# Reshaping a minibinder against the repressor NsrR

Let us begin on the surface of our target, the HTH-type transcriptional repressor NsrR. The patch covered by the binder centred on a lysine-rich helix with an exposed tyrosine and asparagine, flanked by loops carrying arginines. A 94-residue minibinder lay across it, using its first and third helices.

Target sequence: MKINAFADVSLRALMVLAAAPGGTLLTTQNIADTVGTPYNHVSKAMAKLRKLGLIDVERGRTGGSRLSHAGRIATVGQILRQLDTRTDAAECVAPGGNCPLLSECKLRSALSRAREAFYRELDGVVIADLPVSRQMEPVFEMIGLRPGL

Starting binder: SLRNILLNYVEDSFDALIDKLFTIFQKLFKKGEINAEEFIKIAEIYFKKLKDFLIEEFKKLGITEVSDEDINEIYEDEFDDFMEMVEDFEDENQ

Structure prediction before any mutation:
Amino acid sequence: MKINAFADVSLRALMVLAAAPGGTLLTTQNIADTVGTPYNHVSKAMAKLRKLGLIDVERGRTGGSRLSHAGRIATVGQILRQLDTRTDAAECVAPGGNCPLLSECKLRSALSRAREAFYRELDGVVIADLPVSRQMEPVFEMIGLRPGL
Amino acid sequence: SLRNILLNYVEDSFDALIDKLFTIFQKLFKKGEINAEEFIKIAEIYFKKLKDFLIEEFKKLGITEVSDEDINEIYEDEFDDFMEMVEDFEDENQ
């Protein structure tokens, strides 16, 4: 199972924001530099994350973005579901919803249930708890953020 | 499903337009030749042209799985994203 590129950029942006010390505001350029992703892709991800209520933007020369309260408590499972709005349409061919109708659909139904169970496990993974990895510490120092503890 | 494929095609079309227009805005803004408000007015013309083009092409092809309203909703969402991108760039680069 592979996360699409937009979901990947969005998750990485949230992780960078979560790892920033003490509610530090980050610009779109700071985030793009940190995640190594084209600026335009990060800019679009930030617009979407703001629409989802997951980040707060402060305007002005010293402004930038930080996680909202909802972003602080958001889970990986929550984000993956929110960014993939068409997942449920593939579970059942019948108009009535979650009914496995055909024997050739049994494998597809089992795989869909496994994918949802995987997302449920990720419902226990708060994004703000993830960025404390040794891999991210040198990157934060390079862009002028204080190291995590 | 054919509907999801077609909706993704519409979204990808607007994403390509956003990428082109946003790149142009960045260059013009850094030269001091335009601000966000001015560029958004120009860009809206192109977003509406792409919307109308997609509606007409789907009609010519007899596509019924995606309605005009579906295309319009995607247009509105993508244009809102574009406006935020342009405004945020302006704020961050003054």
């Amino acid at each position: 199972m592979k996360i699409n590129a937009f979901a990947d950029v969005s998750l990485r942006a949230l992780m960078v924001l979560a790892a920033a010390p003490g509610g530090t505001l980050l610009t779109t350029q700071n985030i793009a530099d940190t995640v190594g992703t084209p600026y335009n892709h990060v800019s679009k991800a930030m617009a979407k994350l703001r629409k989802l209520g997951l980040i707060d933007v402060e305007r002005g020369r010293t402004g930038g973005s930080r996680l909202s309260h909802a972003g602080r408590i958001a889970t990986v499972g929550q984000i993956l579901r929110q960014l993939d709005t068409r997942t449920d349409a593939a579970e059942c061919v019948a108009p009535g919803g979650n009914c496995p109708l055909l024997s050739e659909c049994k494998l597809r139904s089992a795989l869909s249930r496994a994918r949802e169970a995987f997302y449920r496990e990720l419902d226990g993974v708060v994004i703000a708890d993830l960025p404390v990895s040794r891999q991210m510490e040198p990157v934060f120092e390079m862009i002028g953020l204080r190291p995590g503890l | 499903s054919l509907r999801n494929i077609l909706l993704n095609y519409v979204e990808d079309s607007f994403d390509a337009l956003i990428d082109k227009l946003f790149t142009i805005f960045q260059k013009l803004f850094k030269k001091g030749e335009i601000n966000a408000e001015e560029f958004i007015k120009i860009a809206e013309i192109y977003f509406k042209k792409l919307k109308d083009f997609l509606i007409e092409e789907f009609k010519k092809l007899g596509i019924t799985e995606v309605s005009d309203e579906d295309i319009n909703e995607i247009y509105e969402d993508e244009f809102d994203d574009f406006m935020e991108m342009v405004e945020d760039f302006e704020d961050e680069n003054q």

Every structure and binding effect here was computed, and none was measured. A script chose the mutations, applying each set to the best binder so far, which we will call the baseline.

## 1. Gln26→Asn + Glu92→Gly

Binder Gln26 touched target Tyr39 and Asn40, while binder Glu92 lay against target Thr27 and hydrogen-bonded to Thr28, including its backbone. The computed result was far weaker binding. No reliable pose emerged, so we could not separate the two mutations, and the baseline stood.

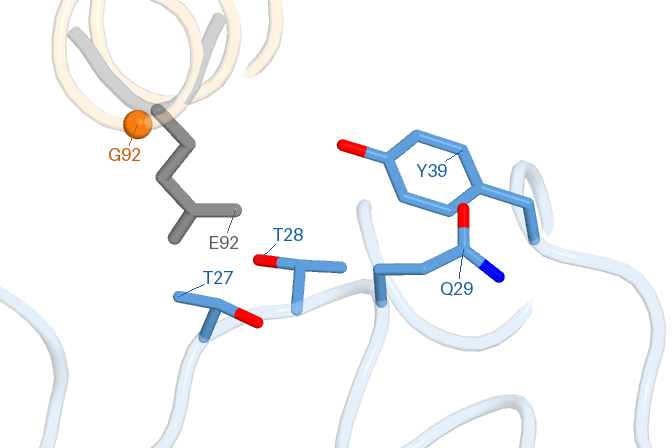
Glu92→Gly laid onto the earlier pose, with the old side chain gray, the new residue orange, and target Thr27, Thr28, Gln29 and Tyr39 blue. The close-ups each come from a single predicted structure, whose polar contacts are dashed; a bond that most other predictions lack is treated as absent in the text.

## 2. Asp77→Thr + Glu92→Asn

Binder Asp77 formed salt bridges with target Lys48 and Lys51, and Glu92 held target Thr28. This design was predicted to be a much worse binder. Its placement was uncertain; removing two negative charges may have loosened two separate attachments.

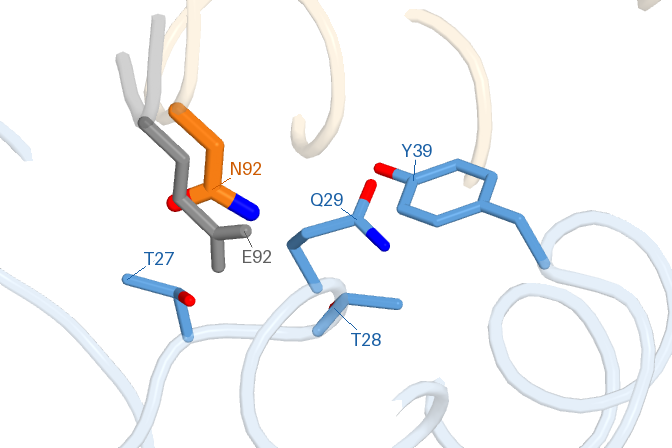
Glu92→Asn beside target Thr27 and Thr28.

## 3. Glu92→Leu + Gln94→Glu

Near the binder's end, Glu92 gripped target Thr28, while Gln94 only grazed target Arg61. After these mutations, the binder was expected to bind far more loosely. There was no trustworthy complex to inspect, but leucine's side chain cannot hydrogen-bond, which plausibly mattered.

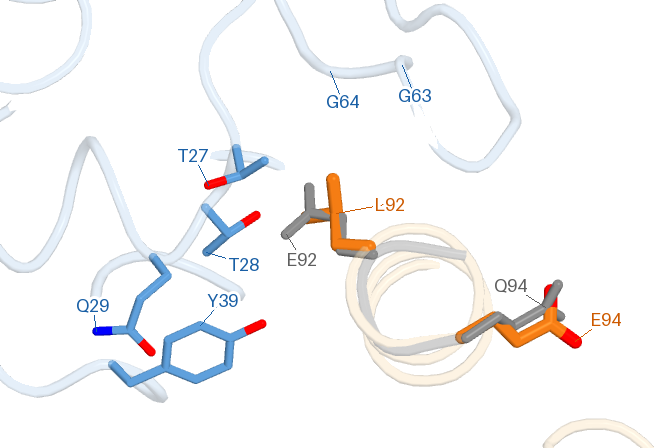
Glu92→Leu + Gln94→Glu on the earlier pose, near target Thr27, Thr28 and Gly64.

## 4. Glu78→Arg + Glu92→Arg

Binder Glu78 paired with target Lys44, and Glu92 with target Thr28. The variant showed a large loss of predicted affinity. It found no convincing pose, perhaps because two charge reversals suited such a positive surface poorly.

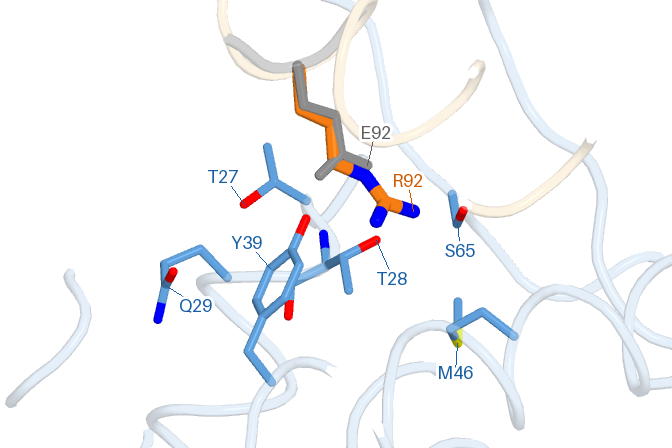
Glu92→Arg on the earlier pose, near target Thr27, Thr28 and Tyr39.

## 5. Met85→Phe + Gln94→Asp

Binder Met85 rested on target Ser43 and Lys44, and Gln94 brushed target Arg61. With these mutations, the modelled binder appeared to bind much less tightly. Its position was unresolved. A rigid ring may not have fitted where flexible methionine had, though the aspartate could also have contributed.

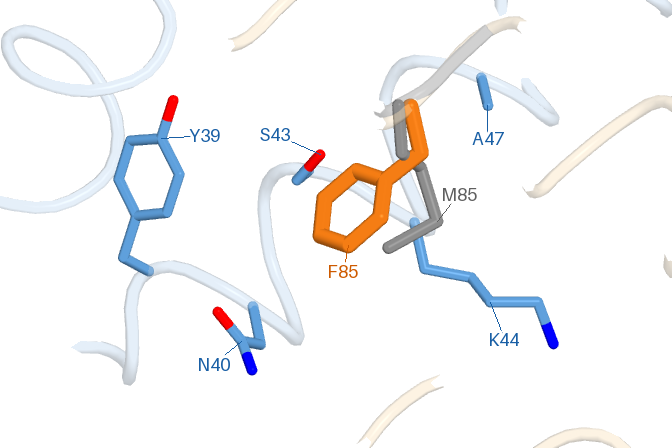
Met85→Phe on the earlier pose, near target Ser43, Lys44 and Ala47.

## 6. Gln26→Asn + Glu92→Asp

Here we see two binder side chains each shortened by one carbon: Gln26, which reached target Tyr39 and Asn40, and Glu92, which reached target Thr27 and Thr28. Predicted binding went down sharply, leaving no dependable pose. Both functional groups had survived, so reach probably mattered at one or both positions.

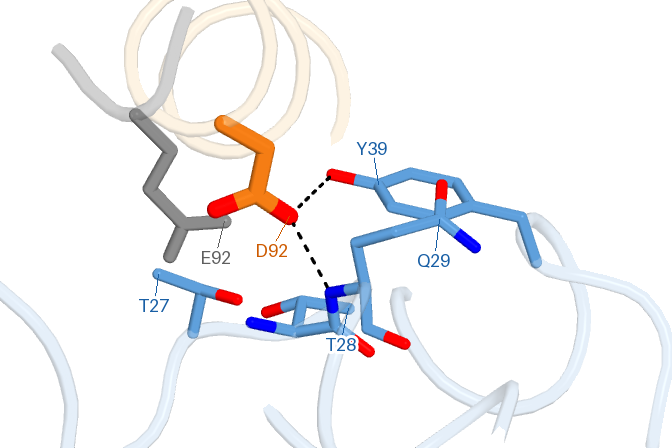
Glu92→Asp beside target Thr27 and Thr28.

## 7. Ile18→Asp + Thr23→Leu

In the binder's first helix, Ile18 leaned on target Lys44 and Thr23 hydrogen-bonded to target Asn40. Computed binding was essentially unaltered, and the baseline stayed. Asp18 scarcely met the target, and Leu23 made no lasting contact. The pose shifted, however, and new contacts, including a hydrogen bond from binder Asp19 to target His41, may have offset the losses.

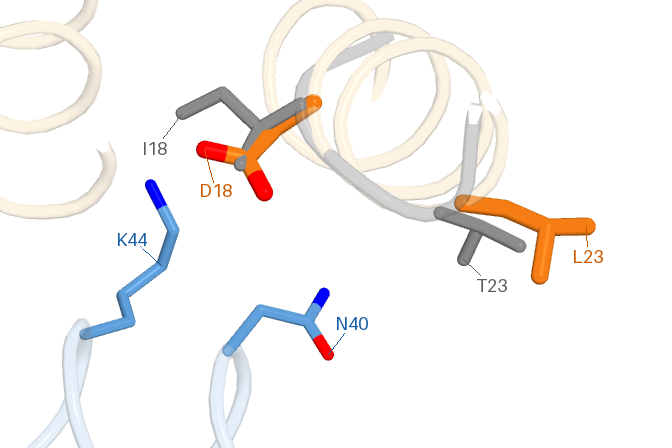
Ile18→Asp + Thr23→Leu near target Asn40 and Lys44, with the old binder laid onto the new pose.

## 8. Gln26→Met + Glu92→Ala

Binder Gln26 and Glu92 hydrogen-bonded to target Asn40 and Thr28, respectively. The prediction was a far worse binder, with no settled placement. Neither nonpolar side chain could reproduce those bonds, which offered a likely explanation.

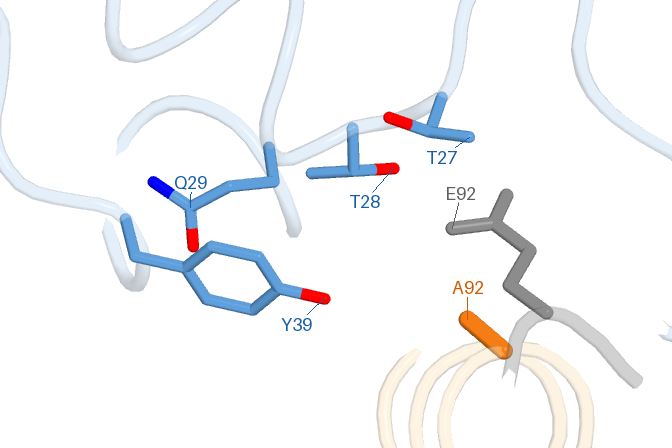
Glu92→Ala beside target Thr27 and Thr28.

## 9. Arg3→Lys + Asp15→Asn

Binder Arg3 had no stable target contact, while Asp15 formed a salt bridge with target Lys44. After these mutations, the binder was expected to bind tighter, and it became the baseline. Lys3 remained unengaged, Asn15 hydrogen-bonded to target Lys44, and binder Asp81 and Glu84 gained salt bridges to target Lys44 and Arg59. Those bridges may have helped, but neither mutation could be credited alone.

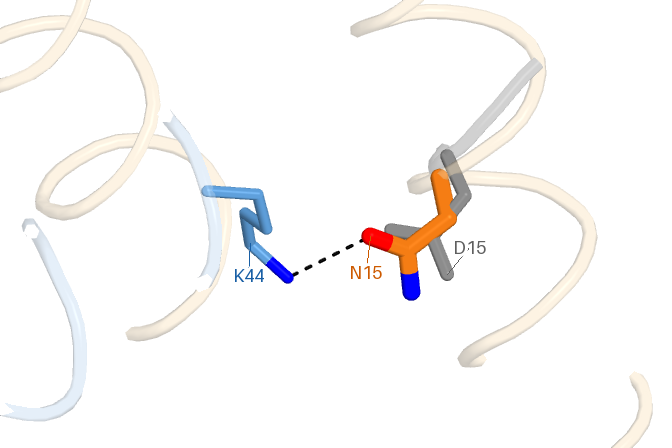
Asp15→Asn beside target Lys44.

## 10. Glu84→Ile + Glu87→Arg

Binder Glu84 touched target Ala47 and bridged to Arg50 and Arg59, while binder Glu87 skimmed that same Arg59. Predicted affinity was about level, so neither mutation was kept. Ile84 settled against target Ala47 and Lys51, and binder Arg87 stayed peripheral. Nonpolar packing may have compensated for the lost salt bridges.

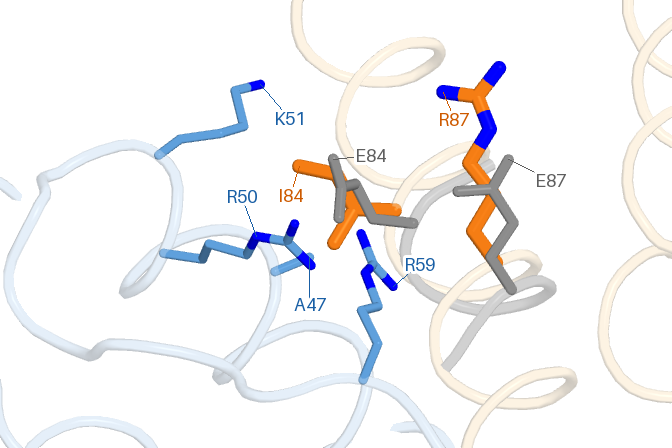
Glu84→Ile + Glu87→Arg near target Ala47, Arg50, Lys51 and Arg59.

## 11. Asp19→Glu + Phe22→Tyr

Binder Asp19 hydrogen-bonded to target Asn40, and Phe22 nestled against target Tyr39, Asn40 and Ser43. With this pair, the modelled binder appeared to bind less tightly. Both replacements kept those contacts, and Tyr22 added a hydrogen bond to target Ser43. But binder Gln26 lost its packing against target Tyr39, and binder Glu84 its bridge to target Arg59, perhaps outweighing the gains.

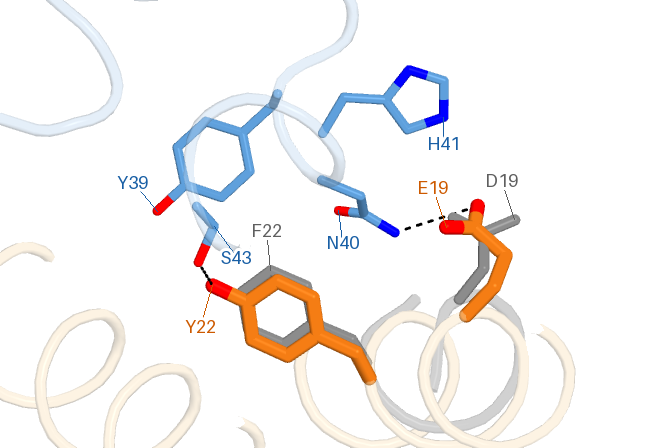
Asp19→Glu + Phe22→Tyr near target Tyr39, Asn40 and Ser43.

## 12. Asp80→Glu + Asp88→Thr

Binder Asp80 hardly reached target Lys51, while Asp88 formed a salt bridge with target Arg59. Predicted binding went up, and both mutations entered the baseline. Glu80 now lay along target Lys51 and formed a salt bridge with it, whereas Thr88 gave up the arginine and merely grazed target Thr28. Glutamate's extra reach plausibly paid for that trade, though it was not tested alone.

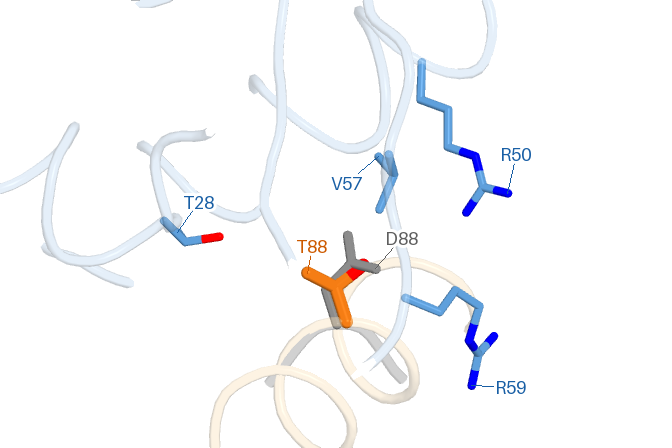
Asp88→Thr near target Thr28, Arg50 and Arg59.

## 13. Phe22→Met

The binder's Phe22 ring spanned target Tyr39, Asn40 and Ser43. Computed binding was weaker. Methionine retained only Asn40, and binder Thr23 lost its hydrogen bond to that residue. Since this mutation came alone, we could reasonably infer that the broad ring fitted better than a flexible chain.

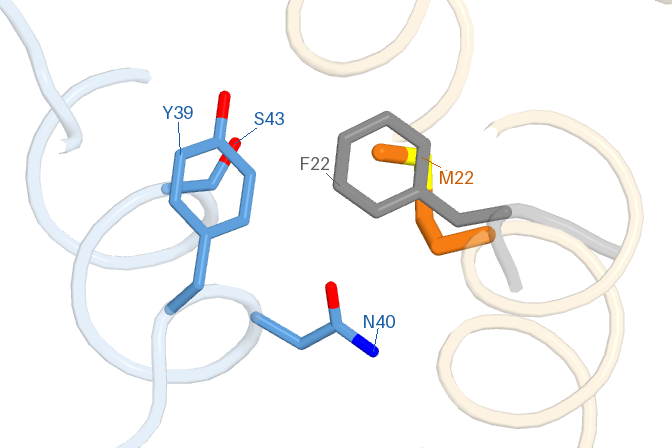
Phe22→Met beside target Tyr39, Asn40 and Ser43.

## 14. Ser1→Asp + Phe22→Leu

Binder Ser1 lightly touched target Glu91, and Phe22 covered target Tyr39, Asn40 and Ser43. This was predicted to be a worse binder. Asp1 remained marginal, while Leu22 kept only target Asn40, suggesting that hydrophobicity alone could not replace the ring's shape.

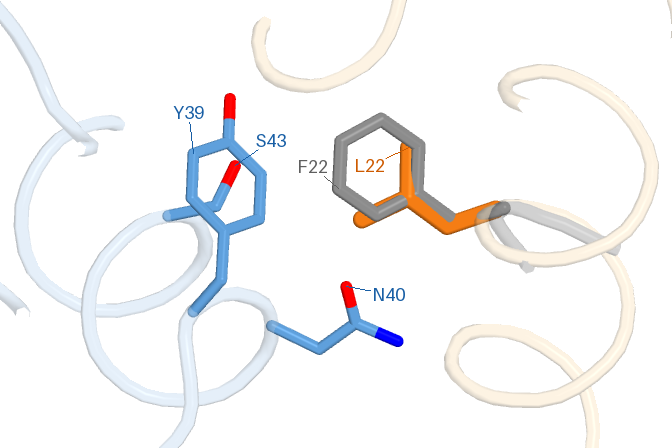
Phe22→Leu beside target Tyr39, Asn40 and Ser43.

## 15. Glu84→Pro

Within the binder's third helix, Glu84 touched target Ala47 and paired with Arg50. After this mutation, the binder was expected to bind far more loosely. Proline hardly met either residue, and binder Asp77 lost its backbone hydrogen bond to target Lys51. Lacking an amide hydrogen, proline probably disturbed the helix.

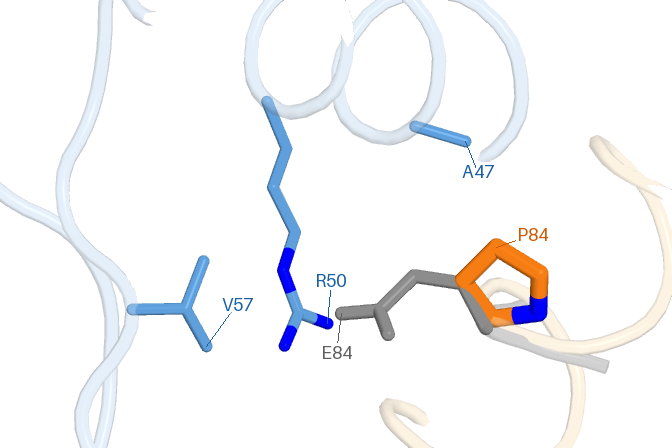
Glu84→Pro near target Ala47, Arg50 and Val57.

## 16. Asn15→Asp

Binder Asn15, which hydrogen-bonded to target Lys44, returned to its original identity. The variant gained predicted affinity and became the baseline. Asp15 recovered its salt bridge to that lysine, while binder Asp81 lost its own. Charge therefore seemed preferable here, and design 9 may have improved despite its asparagine.

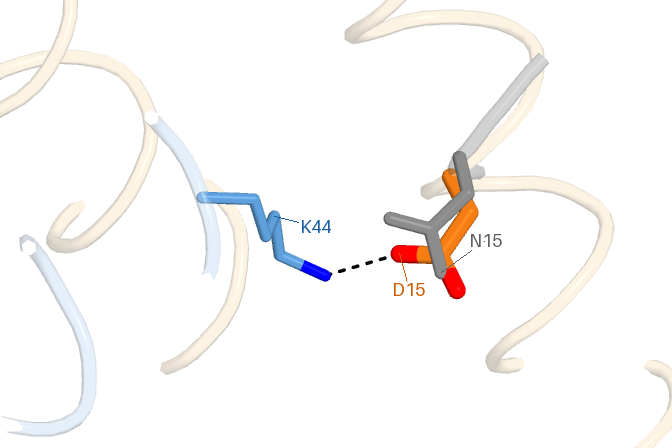
Asn15→Asp beside target Lys44.

## 17. Ser13→Asn + Glu84→Ile

Binder Ser13 had no lasting target contact, while Glu84 engaged target Ala47, Arg50 and Arg59. With these mutations, the modelled binder appeared to bind more tightly, and both were kept. Asn13 stayed unengaged, and Ile84 rested on target Ala47 and Lys51. That packing may have helped, but isoleucine had brought no gain in design 10, with a different partner and baseline. The contacts did not clearly explain the difference.

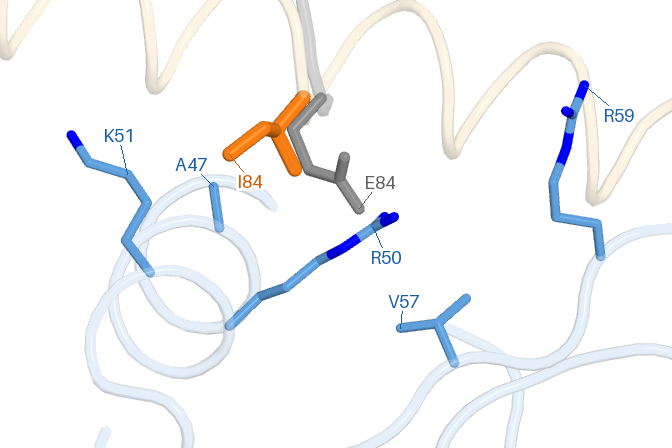
Glu84→Ile near target Ala47, Arg50, Lys51 and Arg59.

## 18. Phe22→Met + Asp77→Lys

Binder Phe22 sat against target Tyr39, Asn40 and Ser43, and Asp77 bridged target Lys48 and Lys51. Predicted binding went down, so the baseline held. Both replacements made only glancing contacts. Lysine was probably repelled by the target's lysines, but methionine alone had already been unfavorable, leaving the charge reversal's share unknown.

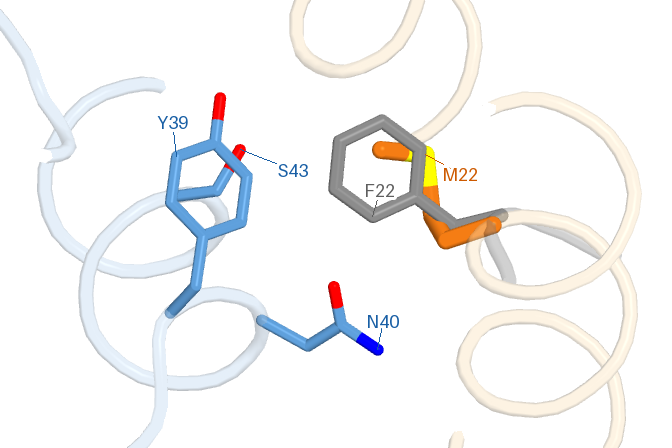
Phe22→Met beside target Tyr39, Asn40 and Ser43.

## What the target asked of a binder

The best overall was design 17, predicted to bind far better than the start. It carried Arg3→Lys + Ser13→Asn + Asp80→Glu + Glu84→Ile + Asp88→Thr.

Final binder: SLKNILLNYVEDNFDALIDKLFTIFQKLFKKGEINAEEFIKIAEIYFKKLKDFLIEEFKKLGITEVSDEDINEIYEDEFEDFMIMVETFEDENQ

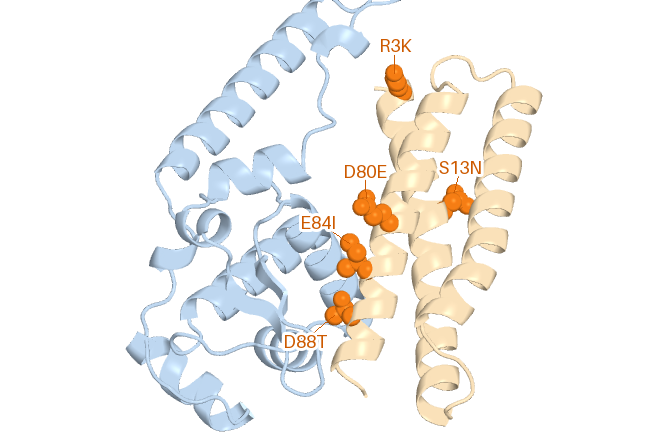
The final complex, with the target pale blue, the binder pale orange, and side chains that differ from the start as orange spheres.

So what should we take away? The predictions favored acidic side chains facing target Lys44, Lys48 and Lys51, supplied by binder Asp15, Asp77, Glu78, Glu80 and Asp81. They favored phenylalanine at binder position 22, surrounded by Asp19, Thr23 and Gln26 hydrogen-bonding to target Asn40. Binder Ile84 and Met85 provided nonpolar packing, while binder Glu11 paired with target Arg86, a contact never directly tested.

They also favored keeping binder Glu92 against target Thr28. Every design that replaced it fared far worse, although each carried a second mutation.

The things to avoid, by these predictions, were proline at binder position 84 and smaller aliphatic side chains at 22. On the weaker evidence of paired mutations, so were tyrosine at 22, a bulky ring at 85, and positive charges facing the target's lysines.